Q: The target is a YkgJ family cysteine cluster protein from Myxococcia.

Target sequence: MNKTGMAEAQRTQHYTTLLGKIDDLSSRQHETFGEEIRCQKGCDSCCRPPDSLFLIEVEALQKGLRGLHEDARVLVKQQLEAYKTNAREMCPMLHEGGCMVYEARPSICRTHGYAIFWREEEKLSWCPLNFTDVTPEKDDAFDIERLNQMLSLVTQLSWPGEEARRDLVEVIEEALGEAEGTEI

Starting minibinder: QELTEDEKEFKERFKRFLKALKKIPDDDEDELKEFKREVDWAIEKEEGRGNEEFIYEMVLMLIDFLFSVN

Structure prediction before any mutation:
């Protein structure tokens, strides 16, 4: 048990609360803009994963990966090898238009298609499939830098003194190399 | 009361929380400035007796504050 960081139940509640805020904000964008936003489960147009994840995101993602059925685990491993060699551009966890760890998706996968405000650059971004007729404003958008600041804070409270982010490829390899039970 | 090793570690986490809170830009946001002042006042009221539950609750409040719709 790690006694130098915040307890697992508490950091999990912090993270799920953040994810709930992300869902609230994306739902509001859907309510405000309707058909201008095409994001939904099954859309994979922007499904290219981040290079690295905050440790709080790693913990959740690895739980999702360790819970995959054997066939899915084999597929992720195969797709990861193709991804590492640039033979595959899309996320190693994507299969047939859907994320195999959908409920364990890190924050960027939940926000990337929606209107995002980049505070330092004072610019907006969104998926090219969205907002084709109407342009969102700053007040409509996610403040992604604040989200990242909070992910960093939760991470630092839970794993003090550790690197805040880990490489995605290493995270996936670690989770799938530690499968529960005997693999065939 | 004397500080245990757990209380000393928690005090260090509290310092890290405060340092992180100060780094969040608030130049154009009077509401976030006020939240930071309220956290400061809550800390002085605790007189450095913060515990894990206090920080846990403060982070939840900060999440709600930063991502609420106004």
């Amino acid at each position: 048990m790690n006694k130098t960081g915040m307890a697992e139940a508490q950091r999990t509640q912090h993270y799920t609360t953040l994810l709930g805020k992300i869902d609230d904000l994306s739902s509001r964008q859907h309510e405000t803009f309707g058909e201008e936003i095409r994001c939904q489960k099954g859309c994979d147009s922007c499904c290219r994963p981040p290079d690295s994840l905050f440790l709080i995101e790693v913990e959740a993602l690895q739980k999702g990966l360790r819970g995959l059925h054997e066939d899915a685990r084999v597929l992720v491993k195969q797709q990861l090898e193709a991804y590492k060699t640039n033979a595959r551009e899309m996320c190693p966890m994507l299969h047939e238009g859907g994320c195999m760890v959908y409920e364990a998706r890190p924050s960027i996968c939940r926000t990337h298609g929606y209107a995002i405000f980049w505070r330092e650059e004072e610019k907006l971004s969104w998926c090219p499939l969205n907002f084709t007729d109407v342009t969102p404003e700053k007040d409509d958008a996610f403040d992604i830098e604040r989200l990242n600041q909070m992910l960093s804070l939760v991470t630092q409270l839970s794993w003090p003194g550790e690197e805040a982010r880990r490489d995605l490829v290493e995270v996936i390899e670690e989770a799938l190399g530690e499968a529960e039970g005997t693999e065939i | 009361q004397e500080l245990t090793e757990d209380e000393k570690e928690f005090k260090e986490r509290f310092k890290r929380f405060l340092k992180a809170l100060k780094k969040i830009p608030d130049d154009d946001e009077d509401e976030l400035k006020e939240f930071k002042r309220e956290v400061d006042w809550a800390i002085e009221k605790e007189e450095g007796r913060g515990n894990e539950e206090f920080i846990y609750e403060m982070v939840l409040m900060l999440i709600d504050f930063l991502f609420s719709v106004n």

A: Every structure and outcome here is a prediction, and none rests on a binding measurement.

Q: What does the first step, R13N+L62M, do to the binder?

A: The pair scores below the starting design, which stays the reference. In helix 1, N13 keeps the hydrogen bond that arginine makes to the backbone of the target's T4. In helix 3, M62 still lies against the target's M150 and also reaches L153. These contacts do not explain the drop.

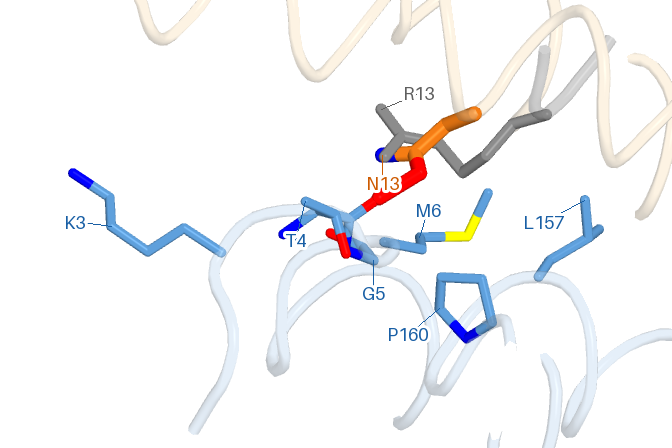
R13N is shown near the target's T4, L157 and P160, with the old side chain gray, the new one orange and target residues blue. Here and below, any dashes link polar atoms that lie close in one sampled model; the text goes by what most predictions agree on, which may be fewer bonds.

Q: What about Y56H+S68P?

A: This is predicted to stabilize the complex and becomes the reference. Like tyrosine, H56 in helix 3 fits against the target's Q10, Q13 and H14, but it adds side-chain hydrogen bonds to Q13 and H14. Histidine can both donate and accept such bonds, which plausibly suits this polar patch. In the binder's tail, P68 grazes the target's R28, where serine has no lasting contact. Either mutation could contribute.

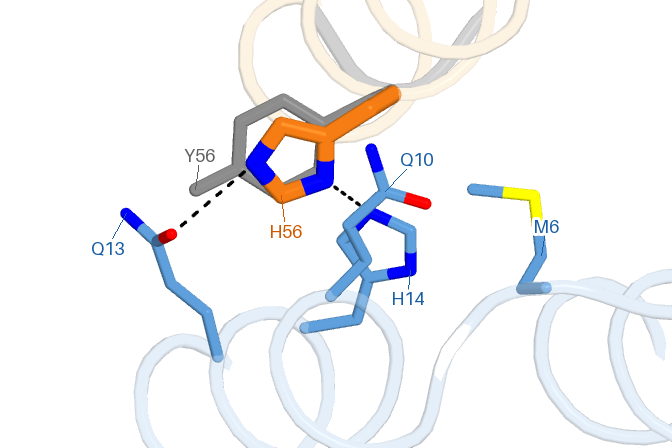
Y56H is shown with the target's M6, Q10, Q13 and H14.

Q: How does R16I fare?

A: The modelled interaction gets stronger, and the mutation is carried forward. Arginine at this helix 1 position rests on the target's P160, whereas isoleucine meets Q156 and L157. A branched nonpolar side chain probably suits that leucine-bearing surface better than a long, charged one.

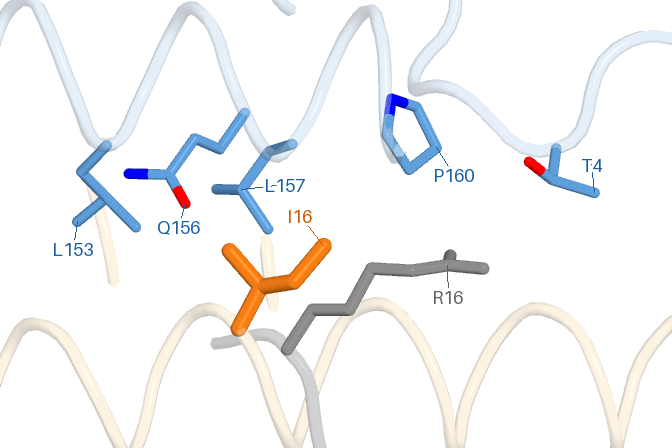
R16I is shown with the target's L153, Q156, L157 and P160.

Q: And F17H+I55H?

A: It scores far below the reference and is dropped. The binder's F17 and I55 cover the target's L153 and L157, respectively. The mutant cannot be placed reliably on the target, so its contacts are unknown. Polar rings are probably poor partners for these leucines, though the two mutations cannot be judged separately.

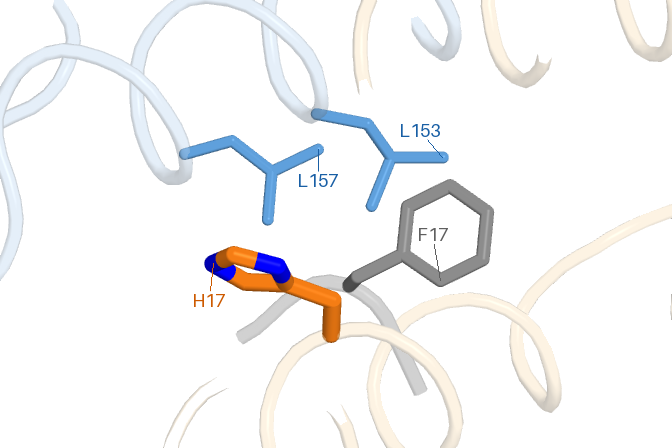
F17H is shown with the target's L153 and L157.

Q: What happens with E9M?

A: The score is essentially unchanged, so the reference stays. Methionine in helix 1 leans on the target's T4 just as glutamate does, while the binder's E52 loses touch with the target's M6. The negative charge at position 9 seems dispensable.

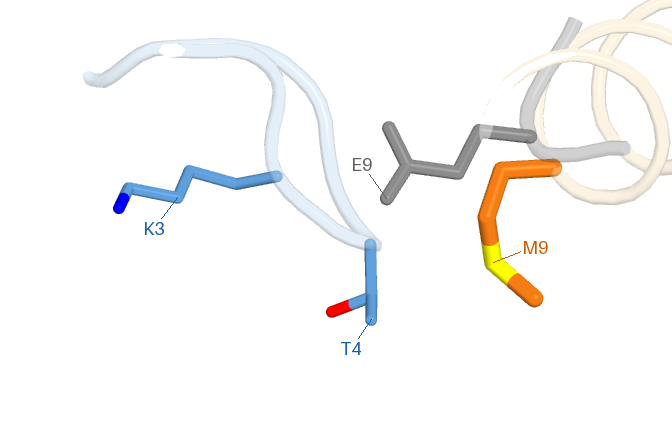
E9M is shown with the target's K3 and T4.

Q: What comes of F17I+E52A?

A: This step is computed to be unfavorable and is not kept. Residue 17 trades the target's L153 for L157. In helix 3, E52 lies against the target's M6 and Q10 and hydrogen-bonds to the backbone of A7, while alanine only brushes M6 and Q10. Backbone hydrogen bonds from the binder's K23 and P25 to the target's Q149 and R146 also disappear. Either smaller side chain may leave the surface less well filled.

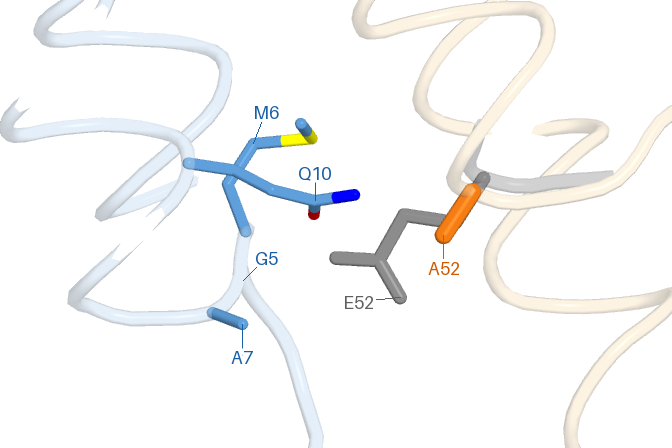
E52A is shown with the target's G5, M6, A7 and Q10.

Q: How does P25F+L66V compare?

A: It scores about level with the reference, which stands. F25, in a loop, loses proline's backbone hydrogen bond to the target's R146, and V66 in helix 3 keeps contact with R146 but not M150. The binder's E29 also loses its salt bridge to that arginine. In possible compensation, the binder's I24 now lies against it and makes a backbone hydrogen bond.

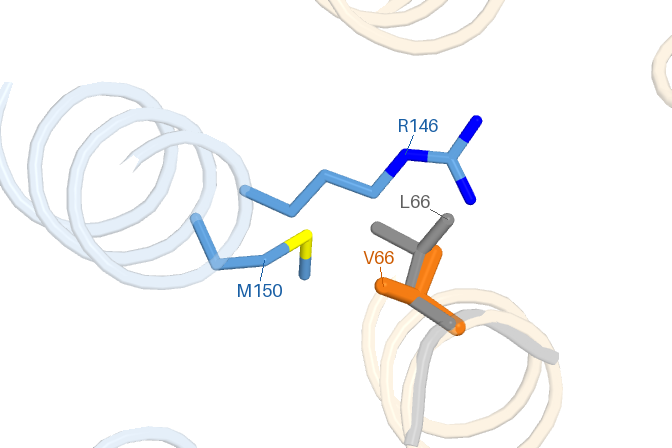
L66V is shown with the target's R146 and M150.

Q: What about E9D+E53R?

A: The modelled interaction hardly changes, and neither mutation is kept. The shorter D9 only skims the target's K3 and T4. In helix 3, R53 gives up glutamate's hydrogen bond to the target's Q10 and finds no regular partner. This suggests that both original contacts matter little.

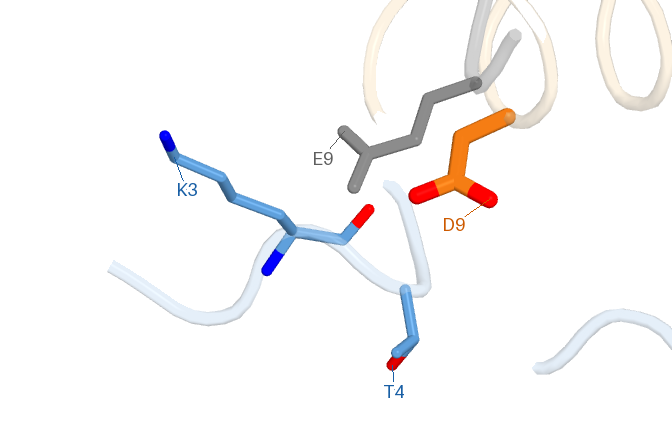
E9D is shown with the target's K3 and T4.

Q: What does R13L+I16S do?

A: It is predicted to destabilize the complex, so the reference holds. L13 touches the target's M6 and L157 but cannot make arginine's hydrogen bond to the T4 backbone. S16 scarcely reaches the target's Q156 and L157, which isoleucine covers. A cost from losing that cover would agree with the gain from R16I, although this step does not isolate it.

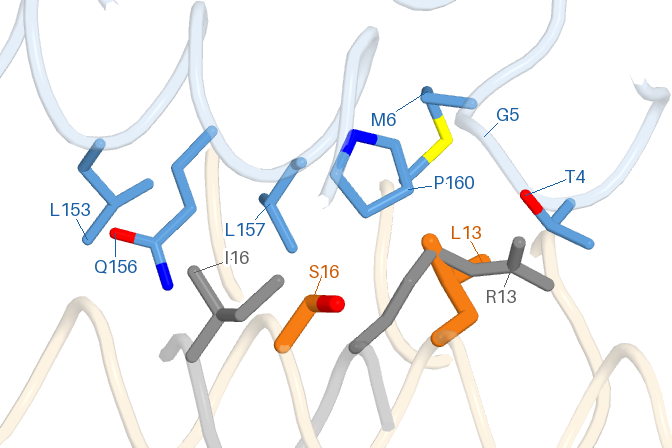
R13L+I16S is shown with the target's T4, M6, Q156, L157 and P160.

Q: And E9S+F67W?

A: The modelled interaction gets weaker, and the pair is set aside. S9 replaces glutamate's packing against the target's T4 with a hydrogen bond to its backbone. In the binder's tail, F67 sits among the target's L18, K21, F142, R146 and L147; tryptophan loses F142 and adds L25 and M150. The larger ring may fit less comfortably, but the contacts give no clear cause.

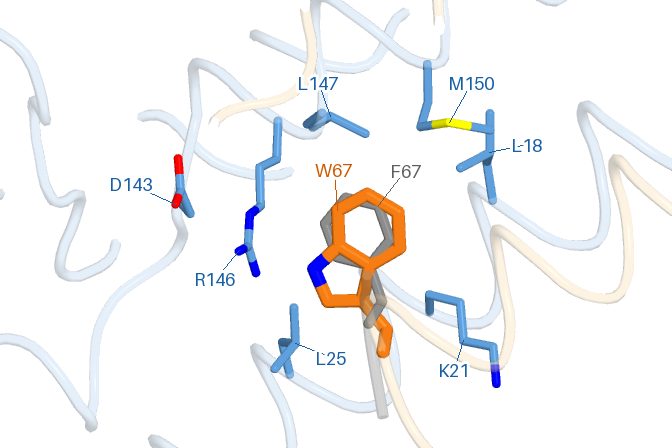
F67W is shown with the target's L18, K21, L25, R146, L147 and M150.

Q: What is the effect of A20S?

A: It is computed to be strongly unfavorable, so alanine stays. A20 in helix 1 sits against the target's L153, whereas serine holds no lasting contact. The binder's E9 and R13 also come away from the target's T4, and R13 from L157. A hydroxyl is probably costly to bury against leucine, and the wider losses suggest that the helix shifts.

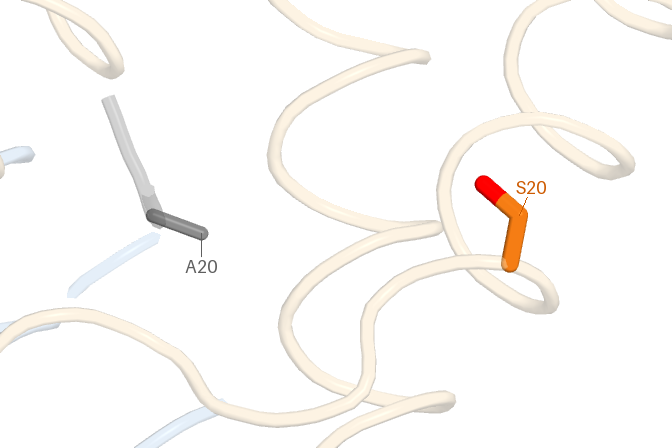
A20S is shown with the old binder laid onto the new pose and no target residue near enough to draw.

Q: What does L66V do by itself?

A: It scores below the reference and is discarded. Valine still meets the target's R146 and M150. The binder's K23 loses its backbone hydrogen bond to the target's Q149, while the binder's D27 and D28 gain salt bridges to the target's R119 and K138. Valine may fill the site less well than leucine; if so, the changes accompanying P25F mask that cost in the earlier pair.

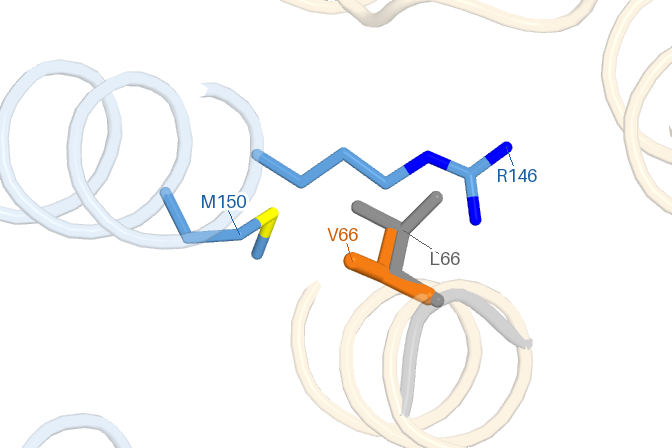
L66V is shown beside the target's R146 and M150.

Q: How about R13L+V59P?

A: The computed effect is roughly neutral, leaving the reference in place. L13 keeps contact with the target's L157 but loses the hydrogen bond to T4, so that bond may not be essential. P59 retains valine's contact with the target's H14 and adds L157. Proline usually strains a helix, yet this pair shows no net penalty.

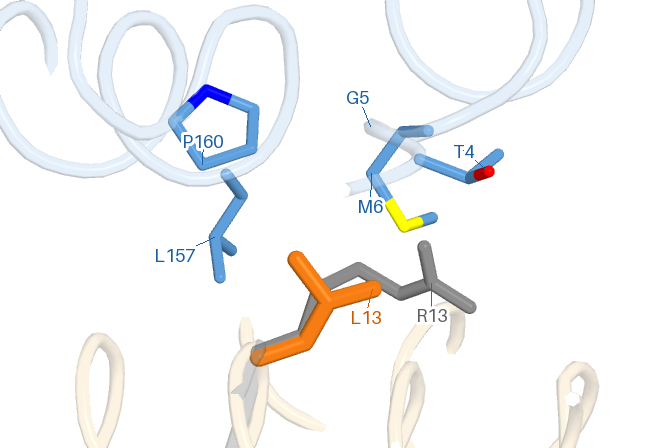
R13L is shown with the target's T4, M6, L157 and P160.

Q: What happens with L60F?

A: It scores about the same as the reference and is not adopted. Leucine in helix 3 lies on the target's Q13 and H14, and phenylalanine extends this to T17. Meanwhile, the binder's E52 loses its contacts with the target's M6, A7 and Q10, which may cancel any benefit.

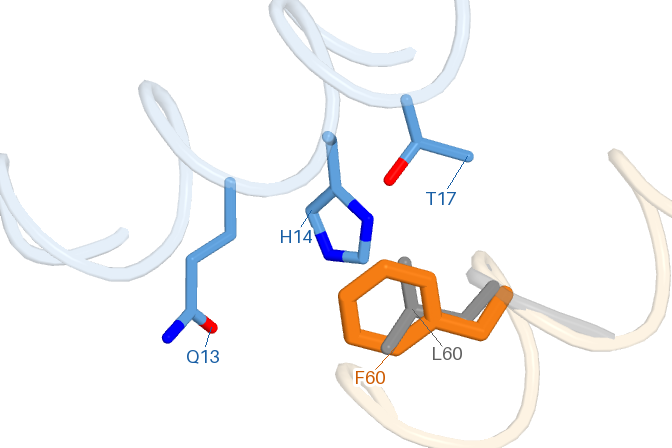
L60F is shown with the target's Q13, H14 and T17.

Q: And I63S+N70W?

A: The modelled interaction gets much weaker, and the reference stays. I63 in helix 3 nestles among the target's H14, T17, L18, K21 and M150, of which serine keeps only K21 and M150. The binder's A20 also leaves the target's L153. Terminal residue 70 merely grazes the target's R28 before and after, so lost nonpolar bulk at 63 is the likelier, though unproven, cause.

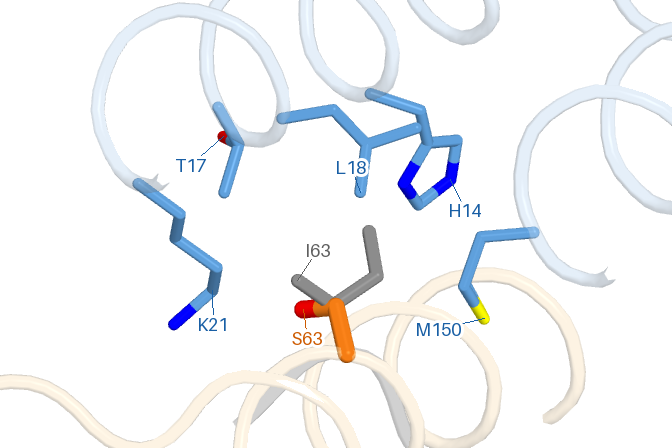
I63S is shown with the target's H14, T17, L18, K21 and M150.

Q: What does I43L+E52F do?

A: The pair is computed to be favorable and becomes the reference. F52 lies along the target's T4, G5 and M6, replacing glutamate's contacts with M6, A7 and Q10. The binder's R13 now hydrogen-bonds to the backbone of the target's L157 and touches P160. A flat aromatic ring may cover the target's loop better than a carboxylate. Residue 43 in helix 2 has no persistent target contact in either form, but could contribute through the binder's fold.

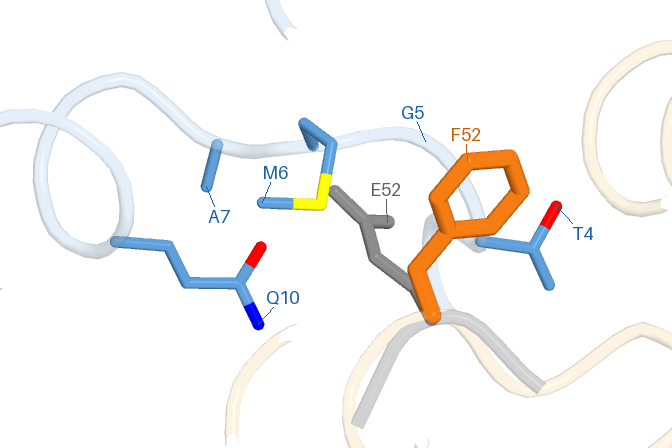
E52F is shown with the target's T4, G5, M6, A7 and Q10.

Q: Which design is best overall?

A: The one carrying R16I+I43L+E52F+Y56H+S68P. It scores far above the start, and its interface is predicted with confidence.

Its sequence: QELTEDEKEFKERFKIFLKALKKIPDDDEDELKEFKREVDWALEKEEGRGNFEFIHEMVLMLIDFLFPVN

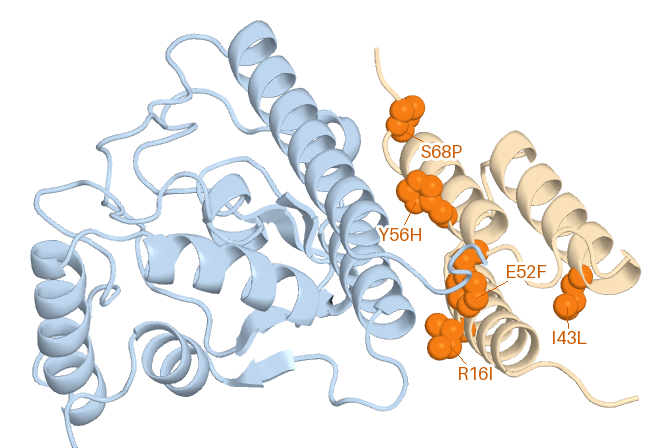
The final complex is shown with the target pale blue, the binder pale orange and side chains that differ from the start as orange spheres.

Q: What does this target want from a binder?

A: The predictions favor nonpolar cover for the target's L18, L147, M150, L153 and L157. Binder helix 1 supplies branched I16, aromatic F17 and small A20, with single mutations supporting the choices at 16 and 20. Helix 3 and the tail supply aliphatic I55, L62, I63 and L66, plus aromatic F67.

Around this core, the favored design sets an aromatic ring at 52 against the target's T4 to M6 loop, and a hydrogen-bonding histidine at 56 against the target's Q13 and H14, though each arrives with a second mutation. The binder's E29 and D64 form salt bridges with the target's R146 and K21, but neither is tested by mutation.

Binder positions 9, 53 and 60 look tolerant. The predictions disfavor serine at 20 and, on its own, valine at 66. Paired mutations also argue against polar replacements at 16, 17, 55 and 63.